Researcher: The target is a DNA-binding helix-turn-helix protein from Coriobacteriaceae: MEKKERRLRLGRNIKARRIEAGHSMRQFAAMVGTSHNYLWEIETGRVSVGFDILCVIADSLGVRVRDLVDF

The starting antibody Fv, numbered sequentially along each chain, is: VH: QVQLVQSGAEVKETGESLNISCKVSGNSITKYIISWVRQMPGNGLEWMGRIEPKVSYINYRPSFQGHVTISADKSTSTAYLQWRSLKASDTAMYYCAREQEILVRGVYTPRADGIWGQGTMVTVSS VL: EIVMTQSPLTLPVTPGAPASISCRSSQSVSDDDDDDDLDWYLQKPGQSPQLLIYLVSNRFSGVPDRFSGSGSGTDFTLKISRVEAEDVGVYYCMQDFPTTDFGQGTRLEIK

This is the structural model for those sequences.
């Protein structure tokens, strides 16, 4: 699996869980302590997400990191 | 309470390097996003890029990618805009601006202040 | 990159008269949540820009209620119900998703 495919899969998993939890992008970005711009790049696979922020994302969604990184 | 204080005006020649600064006072820069905006003489505002120091995320407008470097020093709460080699077309006013997204009592509240620095005039002669 | 086009580029106004500034984007500025990420700034002569309106229609703290914003999708408008001398300056629309793009500016002048 190429790095672009990994990033996109992770981004889609994060987005799906955020929508399921009923959070807007701006609301979730504020909960995580980042910008809606960075969150959008994460959810669309345009950046390599940092581990620490990934952990905060998982905590904010009430899931484990391995539930988001399912590959 | 929070202020963005920029370094003083610069007069440079083409080919010289330059580092201008934007110091966040009143709080840590790690709580904010800092954008850089260019205003060429007689022209409008042009967004150059932003930095989120907490997550080490830097986003450039494509036309500035490779021409300038945006960075921050968390220990001094200072953001920087840097050129390795100035061009005459770099003559402009440069602003830093703070961005922040917050929830107040669970409700999305837009950027708390829209705070801009006072500007740094850069003049590049050939 | 989203091109933001303002109209008019220069707007002379008699004191006390209303003013209207148009901003059109080259593509929708709506995010995933259907919020239009469109702000308005004023740069008074010799000053740094200041935020007036955020998310289309919300006045920033301390901005007089004679300023209002409206619009959706690709077409947005800033209105001043009664122009005052301190309103002189250049008005910019701005979108902030995913990158930031400013309009070219509208210079408001008192006749």
């Amino acid at each position: 699996m190429e790095k672009k495919e990994r990033r996109l899969r992770l981004g889609r998993n994060i987005k799906a869980r955020r929508i399921e939890a009923g959070h807007s992008m701006r609301q979730f970005a504020a909960m995580v302590g980042t910008s809606h711009n960075y969150l959008w790049e994460i959810e669309t696979g345009r950046v390599s997400v940092g581990f620490d922020i990934l952990c905060v994302i998982a905590d904010s969604l009430g899931v484990r990191v391995r539930d988001l990184v399912d590959f | 309470q929070v202020q963005l204080v920029q370094s003083g005006a610069e007069v440079k020649e083409t080919g010289e390097s330059l580092n201008i600064s934007c110091k966040v006072s009143g709080n840590s820069i790690t709580k904010y996003i800092i954008s850089w905006v260019r205003q060429m003489p007689g022209n409008g505002l042009e967004w150059m890029g932003r930095i989120e120091p907490k997550v080490s995320y830097i986003n450039y407008r494509p036309s500035f990618q490779g021409h300038v470097t945006i960075s921050a020093d968390k220990s001094t709460s200072t953001a920087y805009l840097q050129w390795r080699s100035l061009k005459a077309s770099d003559t402009a006013m440069y602003y830093c601006a703070r961005e922040q997204e917050i929830l107040v009592r669970g409700v999305y509240t837009p950027r708390a202040d829209g705070i801009w620095g006072q500007g740094t005039m850069v003049t590049v002669s050939s | 990159e989203i091109v933001m086009t303002q109209s008019p580029l220069t707007l002379p106004v008699t004191p006390g008269a209303p003013a209207s500034i148009s901003c059109r984007s080259s593509q929708s500025v709506s995010d995933d949540d259907d919020d239009d990420d469109l702000d308005w700034y004023l740069q008074k002569p010799g000053q740094s820009p200041q935020l007036l309106i955020y998310l289309v229609s919300n006045r920033f703290s301390g901005v007089p209620d004679r300023f209002s914003g409206s619009g959706s999708g690709t077409d947005f408008t800033l209105k001043i119900s009664r122009v005052e001398a301190e309103d002189v300056g250049v008005y910019y629309c701005m979108q902030d998703f995913p990158t930031t793009d400013f309009g070219q500016g509208t210079r408001l002048e008192i006749k």

Modeller: All structures and effects on binding here are computed predictions, not measurements.

Researcher: VH E52 hydrogen-bonds to target T34 and S35, VH K54 grazes target V32 and G33, and VL P98 contacts target N37 and W40. Does VH E52H/K54G with VL P98R help or hurt?

Modeller: It hurts predicted binding badly. No reliable pose emerges, so no single substitution can be blamed.

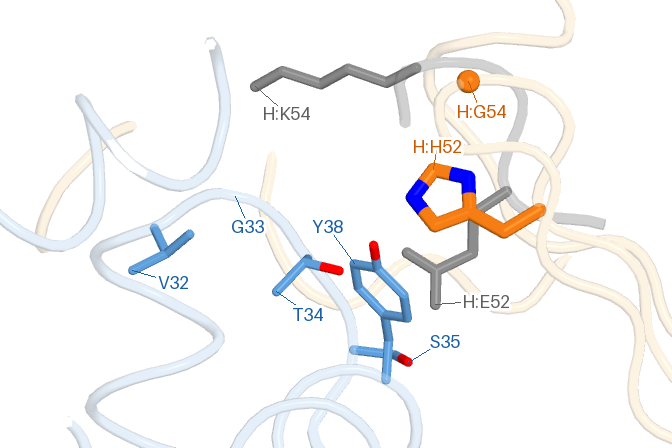
VH E52H/K54G near target T34 and S35, with old side chains gray, new ones orange and target residues blue. Only one of the repeated predictions is pictured each time, with dashes for its possible hydrogen bonds; the text goes by what most predictions agree on, which may be fewer bonds.

Researcher: VL F97 rests against target M25, H36 and W40. Does F97W leave binding unchanged?

Modeller: Yes, essentially unchanged in the prediction. Tryptophan touches the same residues, so either aromatic seems to fit. The template keeps phenylalanine.

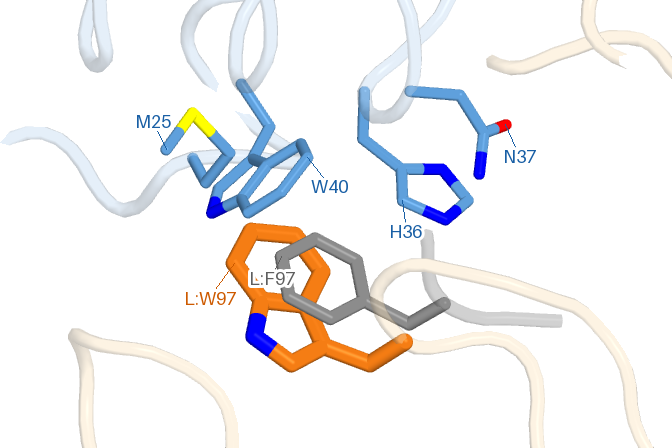
VL F97W beside target M25, H36 and W40.

Researcher: VH R50 brushes target N37, and VH E52 bonds to target T34 and S35. Would R50I/E52D be worth keeping?

Modeller: No, predicted binding declines, and the pose is uncertain. Aspartate may be too short for those bonds, but losing arginine could also matter.

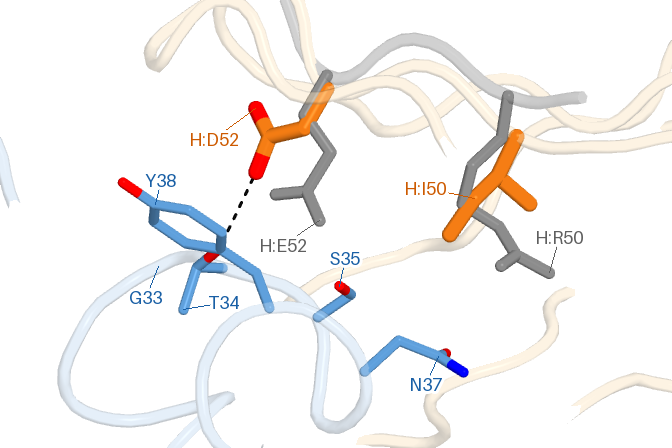
VH R50I/E52D near target T34, S35 and N37.

Researcher: VL V56 has no stable contact, while VL P98 touches target W40 and bonds through its backbone to target N37. Claim: V56I/P98R beats the template. Agree or disagree?

Modeller: Agree, it is predicted to bind better and becomes the template. VL I56 makes no stable contact, and VL R98 lies against target W40. Arginine may favor that aromatic face, though this design cannot separate the substitutions.

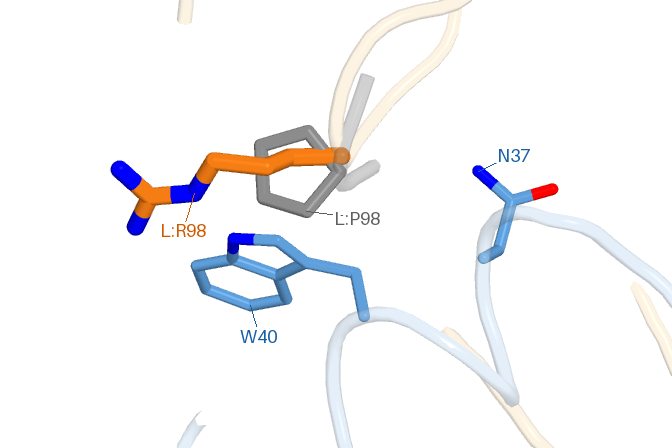
VL P98R beside target N37 and W40.

Researcher: VH L103 sits against target Q27 and A30, and VH A112 has no lasting contact. Does L103I/A112L help or hurt?

Modeller: Neither, as modelled, so the template stays. VH I103 meets the same partners and VH L112 finds none, suggesting that both hydrophobic swaps are tolerated.

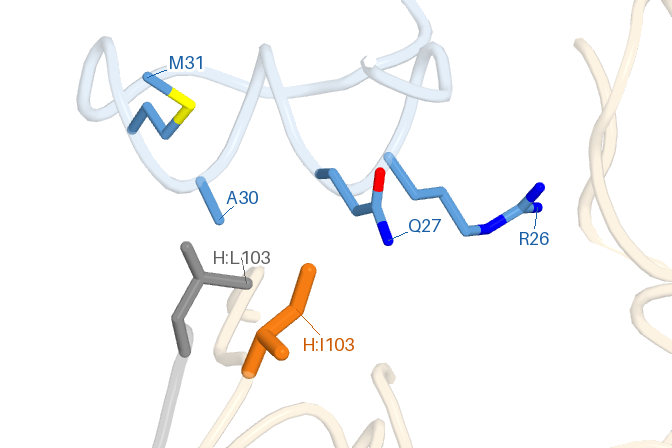
VH L103I near target Q27 and A30.

Researcher: VH R50 touches target N37, VH Y57 contacts target N37, Y38 and E41, and VL L55 grazes target R26. Does VH R50Y/Y57L with VL L55R leave binding unchanged?

Modeller: No, predicted binding drops sharply, without a dependable pose. Leucine cannot reproduce tyrosine's hydrogen bond to target E41, which is one of several possible causes.

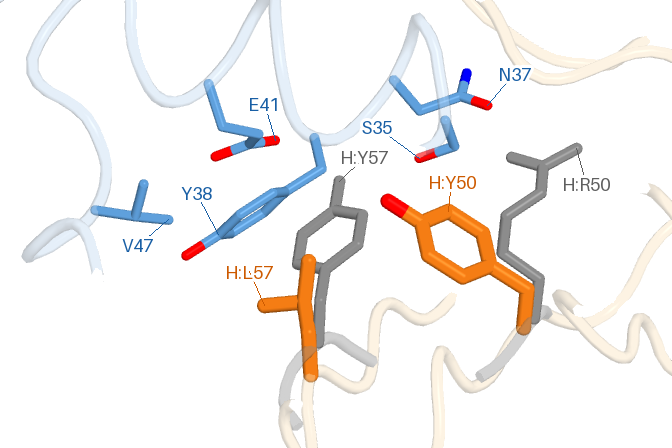
VH R50Y/Y57L, laid onto the template's pose, near target N37, Y38 and E41.

Researcher: VH Y57 makes that bond to target E41, and VL D37 forms a salt bridge with target R26. Would VH Y57V with VL D37N be worth adopting?

Modeller: No, modelled binding declines. Valine reaches only target Y38, and asparagine offers target R26 a neutral hydrogen bond. Lost ring packing, lost charge pairing or both may explain it, even though VH N59 now bonds to target E41.

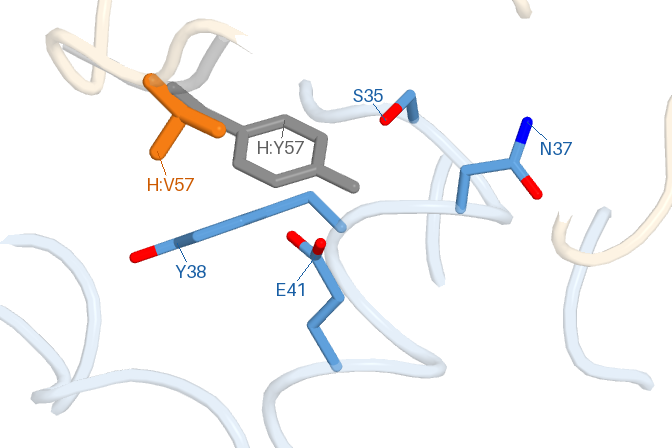
VH Y57V near target N37, Y38 and E41.

Researcher: VH E101 contacts target A30 and S35 and hydrogen-bonds to target H36. Claim: E101Q binds better than the template. Agree or disagree?

Modeller: Disagree; it is predicted to be about equal and is not kept. Glutamine only skims target A29, A30 and T34. The contacts do not explain why losing those bonds costs so little.

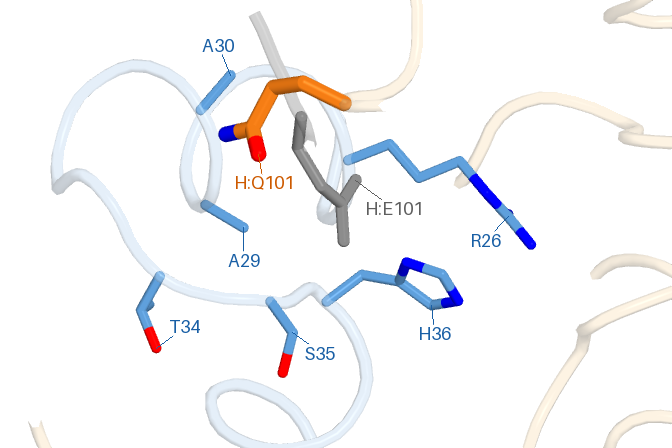
VH E101Q near target A30, T34 and H36.

Researcher: VH P110 has no steady contact with the target. Does P110G help or hurt?

Modeller: It helps predicted binding and joins the template. Glycine has no steady contact either, but VH Y108 gains packing against target Q27. A freer backbone may let CDR-H3 settle more favorably.

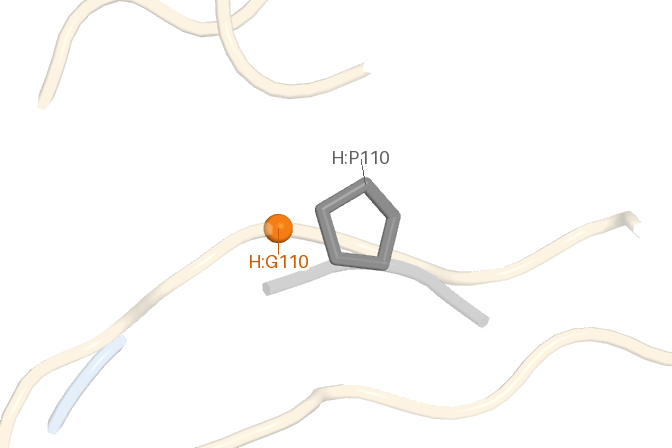
VH P110G, with no target residue close enough to be drawn.

Researcher: VH E101 bonds to target H36, VL V29 brushes target R26, and VL T99 has no stable contact. Does VH E101Y with VL V29D/T99Y leave binding unchanged?

Modeller: No, computed binding goes up, and all three enter the template. VH Y101 keeps the hydrogen bonds to target H36 and packs against target R26, A30 and S35. Neither new VL residue makes steady contact. The ring plausibly adds useful surface, but its contribution is not isolated.

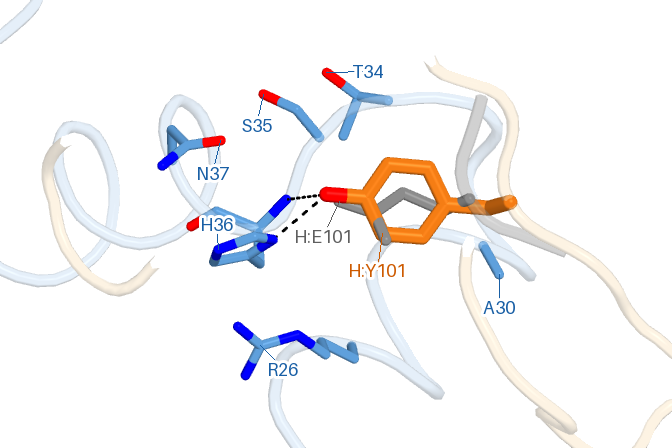
VH E101Y among target R26, A30, S35 and H36.

Researcher: VH L103 touches target A30. VL D96 hydrogen-bonds to target H36 and N37 through its side chain, and to target R26 and H36 through its backbone. Would VH L103I with VL D96S be worth keeping?

Modeller: No, binding is expected to decline. Isoleucine still touches target A30, whereas serine retains only the backbone bonds, making it the likelier cause.

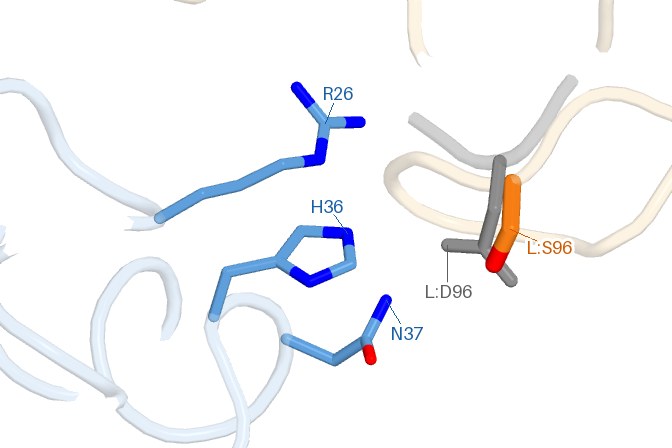
VL D96S near target R26, H36 and N37.

Researcher: Take VL D96S alone, replacing the same partner of target H36 and N37. Claim: it beats the template. Agree or disagree?

Modeller: Disagree; it is predicted to bind worse. Again the side-chain bonds disappear, and this substitution suffices for a decline. Serine probably lacks the reach and charge this site favors.

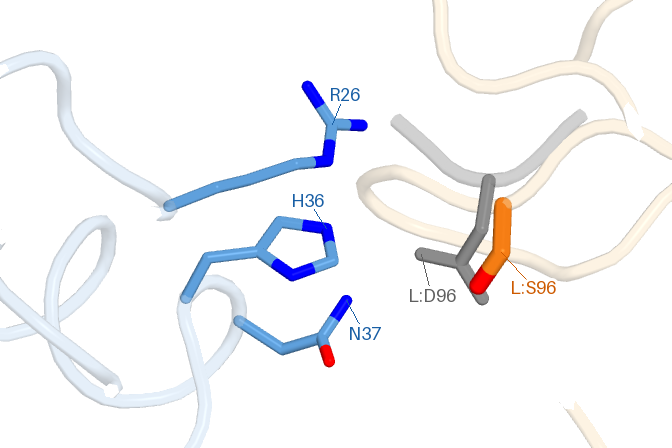
VL D96S as a single substitution, beside target R26, H36 and N37.

Researcher: VH K54 only grazes target V32 and G33. Does K54H help or hurt?

Modeller: Neither, in the prediction, so lysine stays. Histidine bonds to the backbone of target G33, but a peripheral hydrogen bond may merely replace one with water.

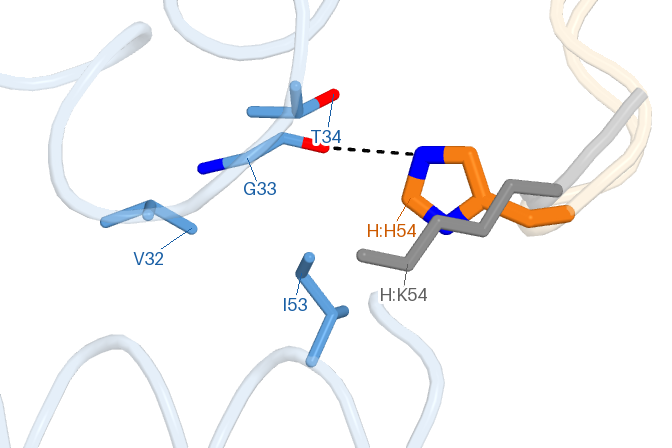
VH K54H near target V32 and G33.

Researcher: VH E52 bonds to target T34 and S35, while VH Y57 lies against target N37, Y38 and E41. Does E52S/Y57L leave binding unchanged?

Modeller: No, predicted binding falls steeply, leaving no trustworthy pose. The smaller side chains may loosen CDR-H2's hold, though their separate effects are unknown.

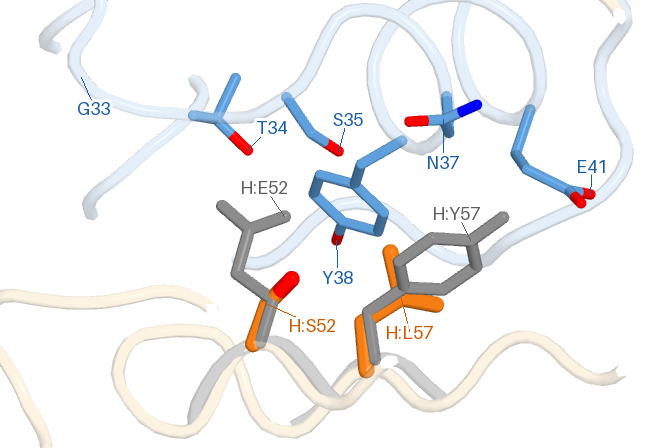
VH E52S/Y57L, laid onto the template's pose, near target T34, S35, Y38 and E41.

Researcher: VH Y108 rests on target R26 and Q27, and VL D96 bonds to target R26, H36 and N37. Would VH Y108T with VL D96S be worth adopting?

Modeller: No, modelled binding declines greatly. Threonine makes no steady contact, and serine keeps only backbone bonds. The drop exceeds that for VL D96S alone, suggesting the tyrosine's contacts matter.

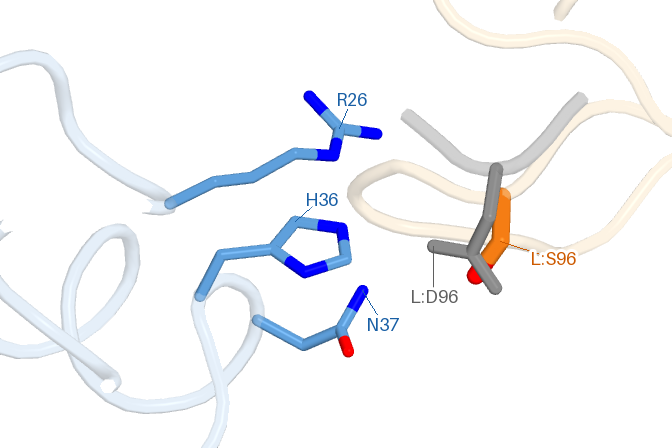
VL D96S with target R26, H36 and N37.

Researcher: VL R98 lies against target W40, with a backbone bond to target N37. Claim: the reversion R98P beats the template. Agree or disagree?

Modeller: Disagree; it is predicted to bind far worse, so arginine matters in this template. Proline keeps both contacts, which leaves the cause unclear. It may lack a cation-aromatic attraction to target W40, and VH L103 and G106 also lose contacts.

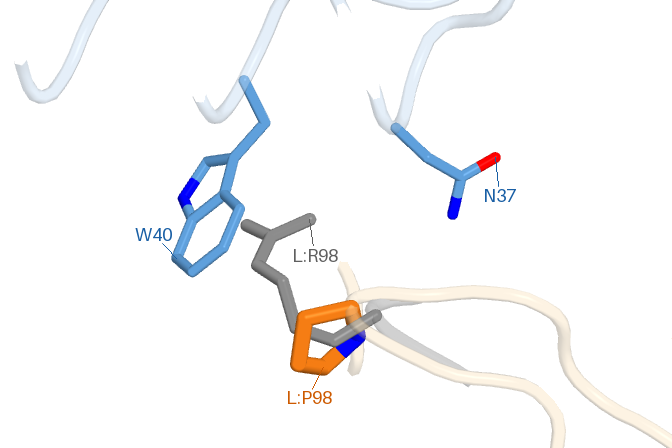
VL R98P beside target N37 and W40.

Researcher: The VL D96 side chain bonds to target H36 and N37. Does D96W help or hurt?

Modeller: It hurts predicted binding. Tryptophan keeps the backbone bonds, touches target H36 and bonds to target N37. Like serine, it loses the negative charge and the side-chain bond to target H36, so either may be what counts.

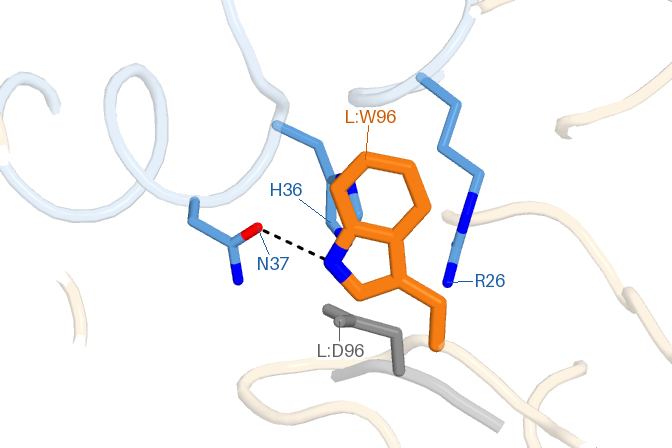
VL D96W near target R26, H36 and N37.

Researcher: Which design is best overall?

Modeller: The one carrying VH E101Y/P110G and VL V29D/V56I/P98R/T99Y. It is predicted to bind far better than the start, with a confidently modelled interface: VH: QVQLVQSGAEVKETGESLNISCKVSGNSITKYIISWVRQMPGNGLEWMGRIEPKVSYINYRPSFQGHVTISADKSTSTAYLQWRSLKASDTAMYYCAREQYILVRGVYTGRADGIWGQGTMVTVSS VL: EIVMTQSPLTLPVTPGAPASISCRSSQSDSDDDDDDDLDWYLQKPGQSPQLLIYLISNRFSGVPDRFSGSGSGTDFTLKISRVEAEDVGVYYCMQDFRYTDFGQGTRLEIK

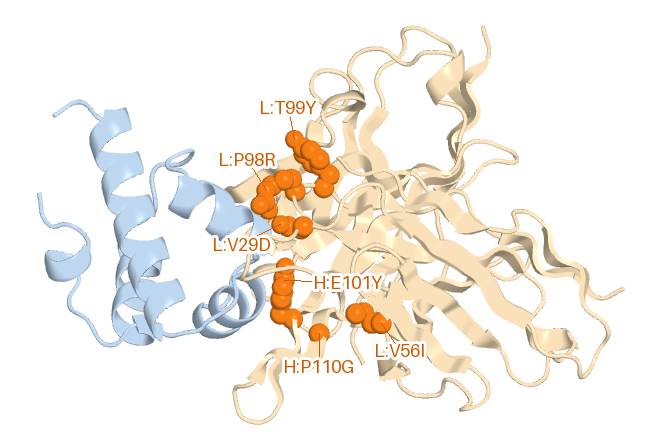
The final complex, with the target pale blue, the binder pale orange and side chains that differ from the start as orange spheres.

Researcher: What does this target want from a binder?

Modeller: The predictions favor hydrogen bonds to target T34 through N37, flanked by aromatic packing. That means aspartate at VL 96 and, on evidence from combined substitutions, VH R50, E52 and Y101, with VH Y57 against target Y38 and E41 and VH Y108 against target R26 and Q27. They also favor arginine at VL 98 beside target W40 and glycine at VH 110. Acidic VL D33, D34 and D37 complement target R18 and R26.

Conservative swaps at VL 97 and VH 103, or histidine at VH 54, barely alter predicted binding. The predictions argue against proline at VL 98, serine or tryptophan at VL 96, and combinations that shrink VH E52, Y57 or Y108.